User: The target is the MTTase N-terminal domain of RimO, the ribosomal protein uS12 methylthiotransferase of Thermus thermophilus.

Target sequence: AKIGFVSLGCPKALVDSEQILSRLKALGYETSPSYEEAELVIVNTCGFINEAVEESLEVIGEALKENGKVVVTGCLGARPEKIRERHPQVLAITGPGEVERVLEAVQVVLP

Starting minibinder: GLSDKELREAFYKVFSKRFKEVPYGKEIVDMMVKEVDIKLLLRAMRRLKKEKGIIKPTKRRKKFYKARNKALDIMDKILEAAQ

Backbone model:
Amino acid sequence: AKIGFVSLGCPKALVDSEQILSRLKALGYETSPSYEEAELVIVNTCGFINEAVEESLEVIGEALKENGKVVVTGCLGARPEKIRERHPQVLAITGPGEVERVLEAVQVVLP
Amino acid sequence: GLSDKELREAFYKVFSKRFKEVPYGKEIVDMMVKEVDIKLLLRAMRRLKKEKGIIKPTKRRKKFYKARNKALDIMDKILEAAQ
Repeated sequence: AKIGFVSLGCPKALVDSEQILSRLKALGYETSPSYEEAELVIVNTCGFINEAVEESLEVIGEALKENGKVVVTGCLGARPEKIRERHPQVLAITGPGEVERVLEAVQVVLP
Repeated sequence: GLSDKELREAFYKVFSKRFKEVPYGKEIVDMMVKEVDIKLLLRAMRRLKKEKGIIKPTKRRKKFYKARNKALDIMDKILEAAQ
């Protein structure tokens, strides 16, 4: 199965990217640079300033429009209400340092 | 190799210079140095640079990715020379 990964993360959340990508590969998933070919998209968000928050919300919306199956992680994920208000359809919202919860969400959605 | 202090100083100097033209570049670099273990951050950035399957929103963060990758190249040369 192919997973799209979007990296907008704050420095704190960026460290998670290595773990997420390595763990997905170990579980047999591949990454895809295409929303359309991915079966699920992970958006690693940034939220350290308002412009980064808005960018993250826009990219989540883009991923939902182009794919529809979106898991959110990273710094904005620590404020899930802000994401849910704008994008109630996201499958899961996790914060920084919650790599296991990201993997759990992926495994629920994909075999 | 470099001590933790020397690494932090080199990182700040290199990334600040390369991020001059990045929107909010100073704030980003300050956060990198203040909030995160620099060795872990460099490792994560190298993985992202190497990974072929990352979705890149083409009109977003273009300057950031370019500056990051160039700063990483410079840091790699500094760290190699210090061994």

Model: Every structure and every effect on binding here is a computed prediction, not a measurement.

User: What do p.Met32Trp, p.Leu41Lys and p.Arg47Ile do to the binder?

Model: This mutant scores below the starting design, which remains the parent, the best design so far. In helix 3, Lys41 only grazes target Pro11 and Leu14, where leucine packed, and Ile47 loses target Leu21 and Ser22. Those losses may outweigh Trp32's new contact with target Leu14.

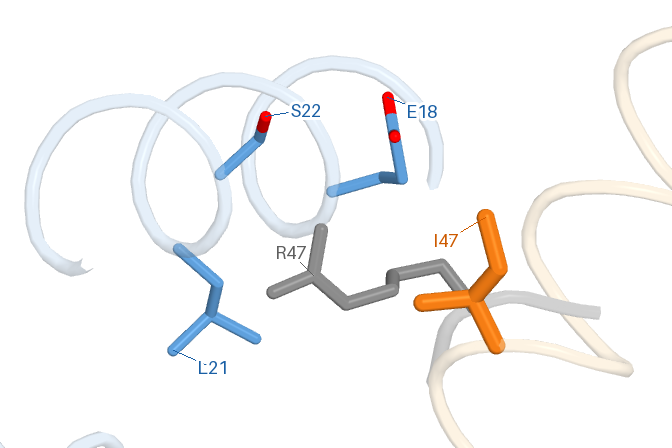
Binder p.Arg47Ile, with the old side chain gray, the new one orange, and target Glu18, Leu21 and Ser22 blue. These views use one predicted model apiece and draw its polar contacts as dashes; the discussion ignores those that don't recur across predictions.

User: What about p.Arg61Met?

Model: Predicted affinity is higher, making this the parent. In helix 4, methionine gives up arginine's salt bridge to target Glu55 and hydrogen bond to the target Leu8 backbone, but still rests against Leu8. A nonpolar neighbor may suit that leucine better, and binder Thr58 now hydrogen-bonds to target Glu55.

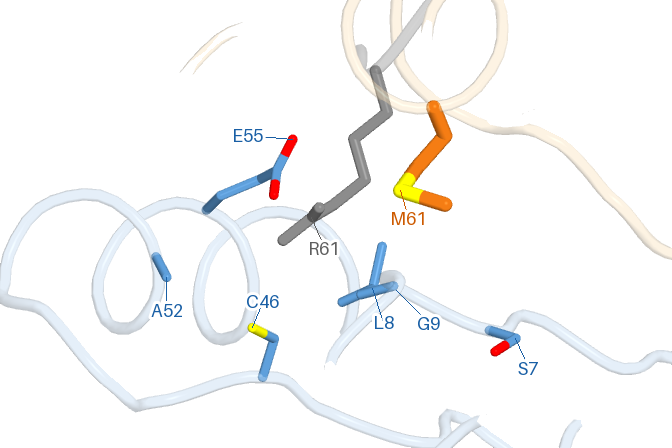
Binder p.Arg61Met near target Leu8 and Glu55.

User: And p.Met31Gln, p.Arg47Tyr and p.Ile54Leu?

Model: The mutant is superior by the score, and all three carry forward. Tyr47 trades a salt bridge with target Glu18 for packing along Glu18, Leu21 and Ser22, plus a hydrogen bond to the Ser22 backbone. Loop residue Leu54 adds target Phe5, while Gln31 keeps methionine's partners. Broader packing may explain the gain, but no substitution is isolated.

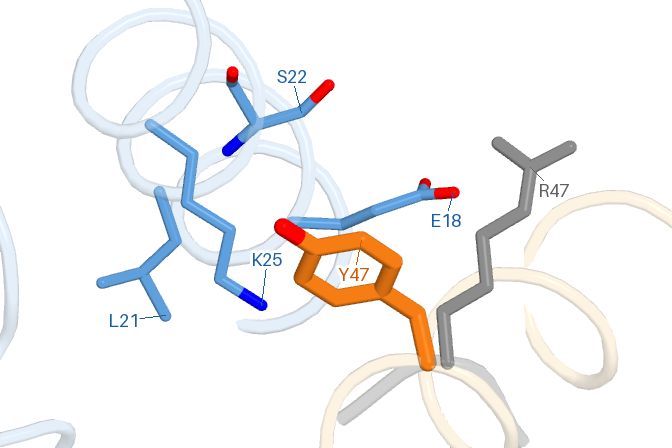
Binder p.Arg47Tyr beside target Glu18, Leu21, Ser22 and Lys25.

User: How do p.Val36Phe, p.Tyr47Lys and p.Arg60Gln fare?

Model: They score far below the parent. Loop residue Phe36 adds target Phe48, but Lys47 retains only target Glu18, through a salt bridge, and Gln60 loses arginine's bonds to target Leu8 and Glu55. Either loss could contribute.

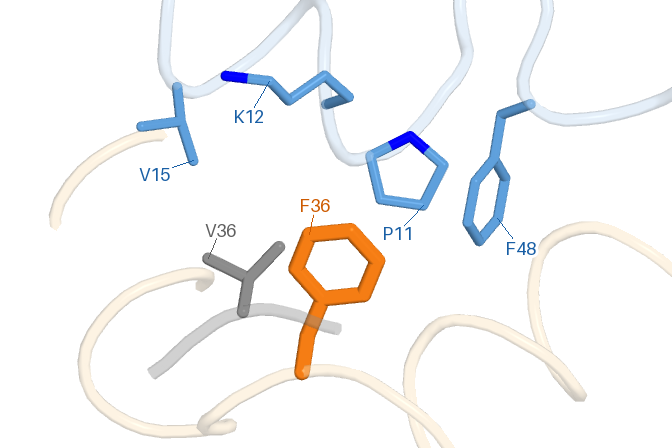
Binder p.Val36Phe with target Pro11, Lys12, Val15 and Phe48.

User: What does p.Ile55Leu do?

Model: Predicted affinity is lower. This loop residue keeps its backbone hydrogen bond to target Phe5 and touches more of the target, including Ser34 and Val41. Binder Pro57 loses target Val6, but the contacts offer no clear explanation.

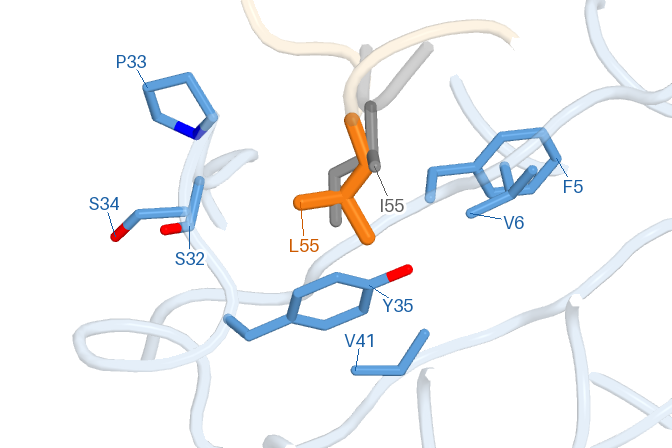
Binder p.Ile55Leu among target Phe5, Val6, Tyr35 and Val41.

User: And p.Leu40Ile?

Model: It scores about level with the parent and is not kept. In helix 3, isoleucine settles against target Val15, which leucine only brushed, apparently adding little.

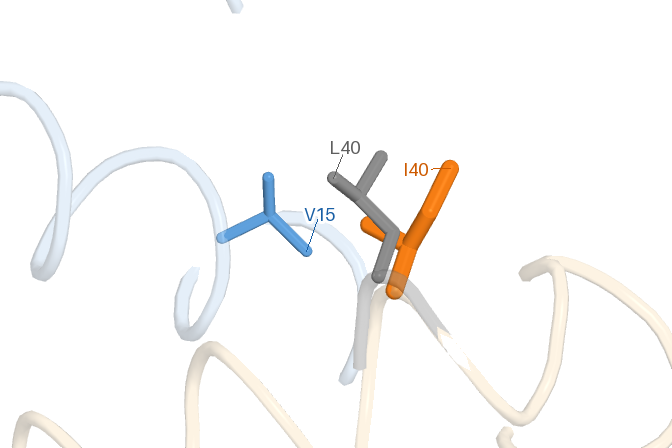
Binder p.Leu40Ile next to target Val15.

User: What happens with p.Ala44Asn?

Model: Predicted affinity is much lower. Alanine in helix 3 sits against target Val15 and Glu18. Asparagine hydrogen-bonds to Glu18 and reaches target Leu14, but binder Leu41 loses Leu14, and binder Val36 loses target Pro11 and Lys12. A larger polar group probably disturbs a close fit.

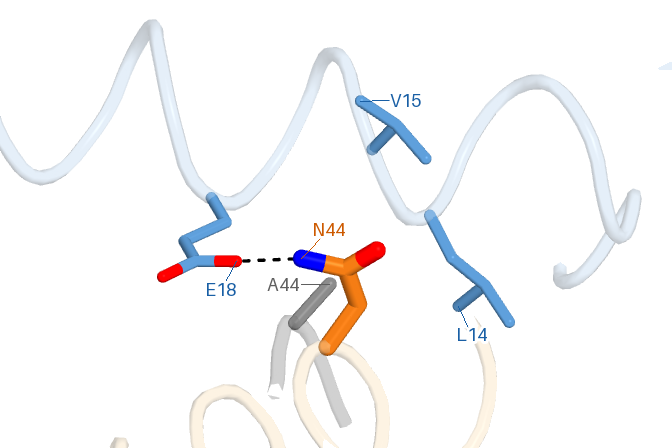
Binder p.Ala44Asn with target Leu14, Val15 and Glu18.

User: How about p.Tyr24Leu, p.Tyr47Arg and p.Ile55Pro?

Model: This mutant is far inferior by the score. Pro55 has no amide hydrogen and loses the backbone bond to target Phe5. Arg47 pairs with target Glu18 but brings its positive charge near target Lys25, while loop residue Leu24 exchanges target Ile49 for Ala52. Their effects cannot be separated.

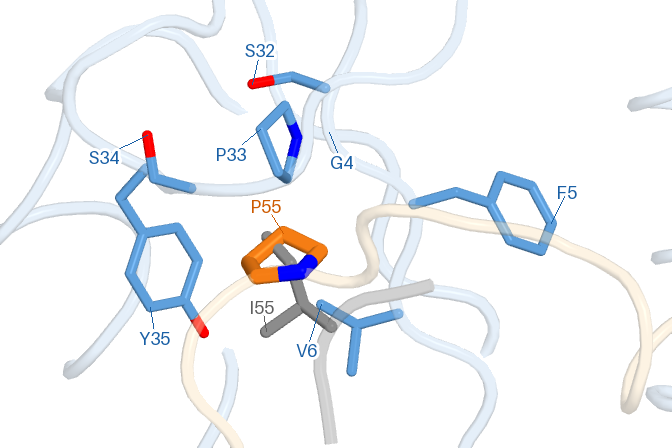
Binder p.Ile55Pro near target Gly4, Phe5, Val6 and Tyr35.

User: And p.Leu41Val, p.Tyr47Lys and p.Pro57Phe?

Model: Together they score far below the parent. The shorter Val41 loses target Leu14, Lys47 loses target Leu21 and Ser22, and Phe57 fails to reproduce the loop proline's fit against target Val6 and Val59. Reduced nonpolar packing is a plausible cause.

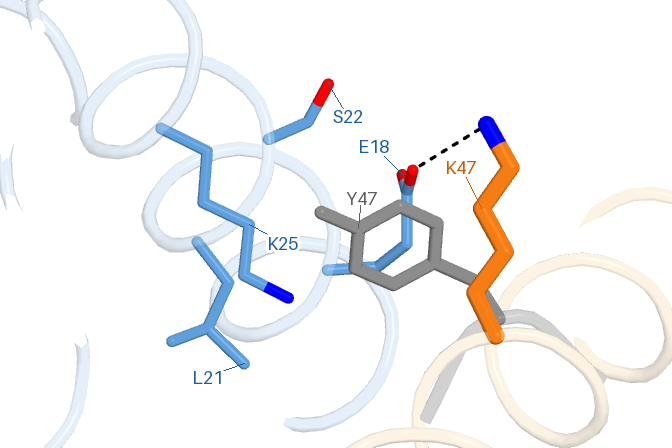
Binder p.Tyr47Lys beside target Glu18, Leu21, Ser22 and Lys25.

User: What comes of p.Gln31Tyr, p.Tyr47Arg and p.Tyr65His?

Model: Predicted affinity is lower. Tyr31 in helix 2 adds target Lys12, but Arg47 again approaches target Lys25, and His65 in helix 4 drops tyrosine's hydrogen bond to the target Ser7 backbone. Which matters most is unresolved.

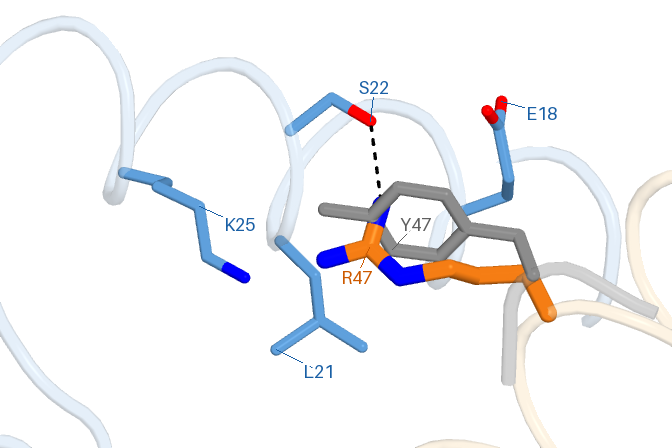
Binder p.Tyr47Arg with target Glu18, Leu21, Ser22 and Lys25.

User: What about p.Gln31Arg, p.Leu40Pro and p.Ile55Pro?

Model: The mutant is inferior by the score. Pro55 loses most of isoleucine's packing and the backbone bond to target Phe5, although binder Leu54 takes over that bond. Arg31 keeps the same partners, while Pro40 hardly meets the target and may strain helix 3.

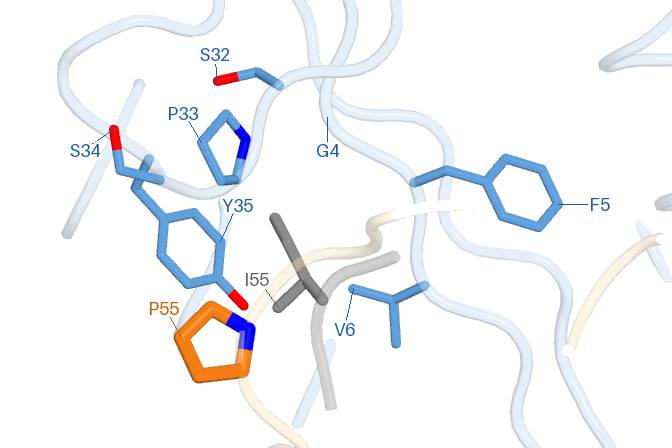
Binder p.Ile55Pro alongside target Phe5, Val6 and Pro33.

User: And p.Arg18His, p.Phe19Leu and p.Ile55Leu?

Model: This mutant scores slightly above the parent and replaces it. Leu55 keeps the bond to target Phe5 and adds target Ser34. Binder positions 18 and 19, in helix 1, make no lasting target contact before or after. Since p.Ile55Leu alone scores lower, they may help indirectly, in a way the contacts do not reveal.

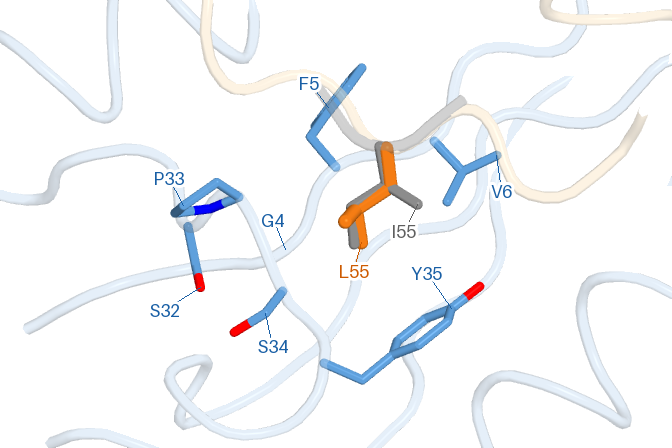
Binder p.Ile55Leu near target Phe5, Val6, Ser34 and Tyr35.

User: How does p.Arg60Asn fare?

Model: Predicted affinity is probably lower, so the parent stays. Arginine reaches from helix 4 to bond with the target Leu8 backbone and form a salt bridge with target Glu55. Shorter, neutral asparagine does neither.

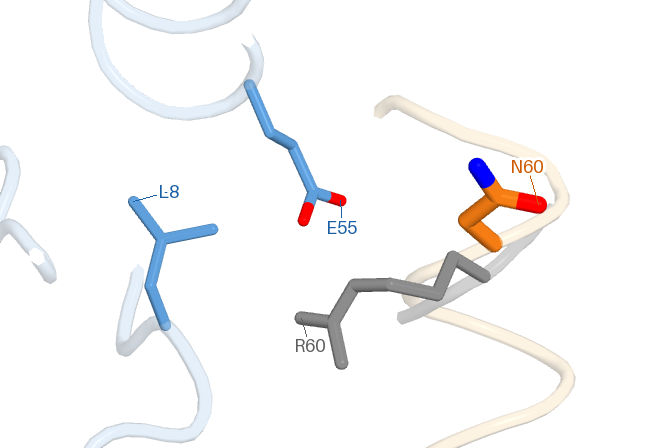
Binder p.Arg60Asn with target Leu8 and Glu55.

User: What do p.Val36Met, p.Tyr47Phe and p.Leu55Pro give?

Model: They score below the parent. Met36 gains target Pro11 and Lys12. Phe47 and Pro55 preserve most packing but lose their hydrogen bonds to the backbones of target Ser22 and Phe5, respectively, which may account for the decline.

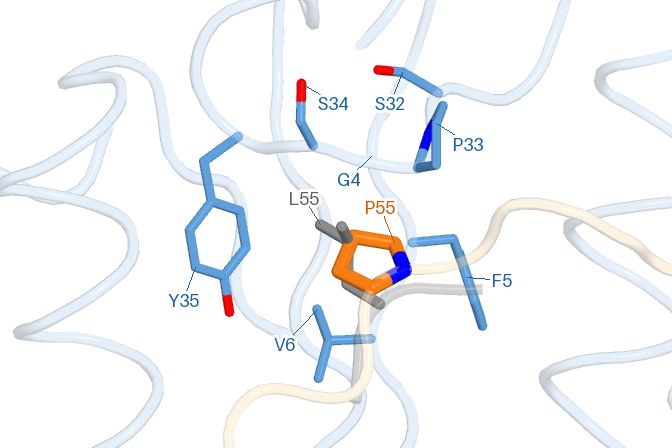
Binder p.Leu55Pro among target Gly4, Phe5, Val6 and Tyr35.

User: And p.Gly53Asn, p.Met61Ser and p.Tyr65Gln?

Model: By the score, this mutant is greatly inferior. Loop residue Asn53 gains hydrogen bonds to target Thr31, but Ser61 loses target Val6 and Leu8, and Gln65 loses target Ser7. Removing two large side chains from helix 4 likely costs more than the loop gains.

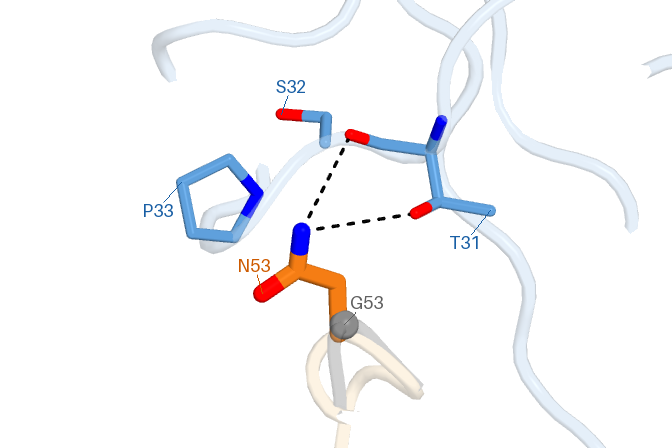
Binder p.Gly53Asn beside target Thr31, Ser32 and Pro33.

User: How about p.Gln31Glu, p.Tyr47Arg and p.Leu54Ile?

Model: Predicted affinity is about unchanged, and the parent stays. Glu31 retains target Pro11 and Phe48, Arg47 keeps target Glu18 and Leu21 but loses Ser22, and Ile54 loosens from target Phe5. Tyr47 thus seems replaceable in this combination, where arginine shows no close approach to target Lys25.

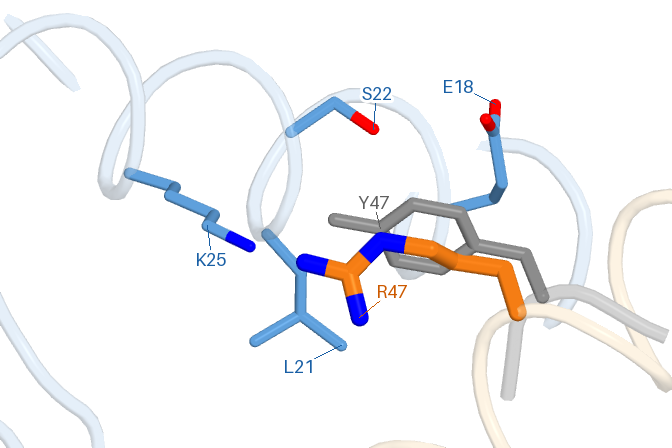
Binder p.Tyr47Arg near target Glu18, Leu21, Ser22 and Lys25.

User: What does p.Tyr65Trp do?

Model: It scores roughly the same and is not adopted. Tryptophan loses the hydrogen bond to the target Ser7 backbone and makes no stable replacement contact, suggesting that bond is dispensable, at least when a large aromatic remains.

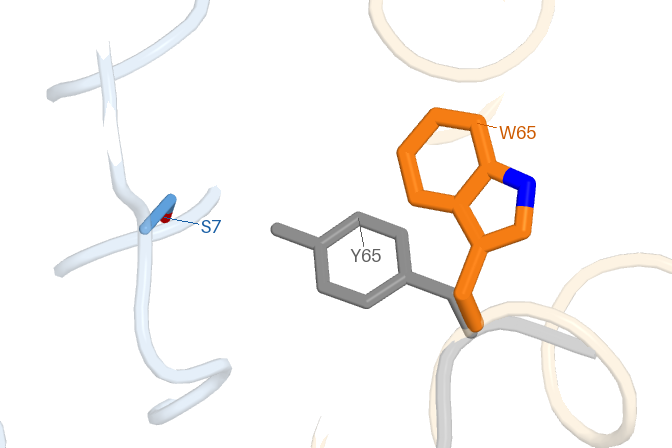
Binder p.Tyr65Trp next to target Ser7.

User: Which design is best overall?

Model: The one carrying p.Arg18His, p.Phe19Leu, p.Met31Gln, p.Arg47Tyr, p.Ile54Leu, p.Ile55Leu and p.Arg61Met. It scores far above the start, with a confidently predicted interface.

Final sequence: GLSDKELREAFYKVFSKHLKEVPYGKEIVDQMVKEVDIKLLLRAMRYLKKEKGLLKPTKRMKKFYKARNKALDIMDKILEAAQ

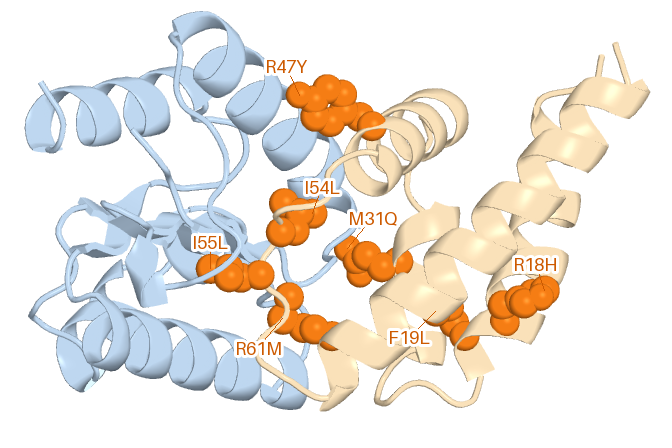
The final complex, with the target pale blue, the binder pale orange and side chains that differ from the start as orange spheres.

User: What does this target want from a binder?

Model: Along the target helix from Pro11 to Ser22, the predictions favor largely nonpolar packing from binder Leu41, Met45 and Leu48, a small Ala44, and a residue 47 that reaches target Leu21, as tyrosine does. Binder Tyr24, Ile28 and Gln31 cover target Phe48, with position 31 keeping its contacts through varied side chains.

At the target strand, they favor an aliphatic binder residue 55 whose backbone can bond to target Phe5, with binder Pro57 against target Val6. Nearby, they prefer nonpolar Met61 on target Leu8 and, probably, long, positive Arg60 facing target Glu55.

They disfavor asparagine at binder position 44. Mutants with Pro55, Lys47 or a replacement for Leu41 also all score lower, though always alongside other substitutions. Extra contacts alone do not reliably raise predicted affinity.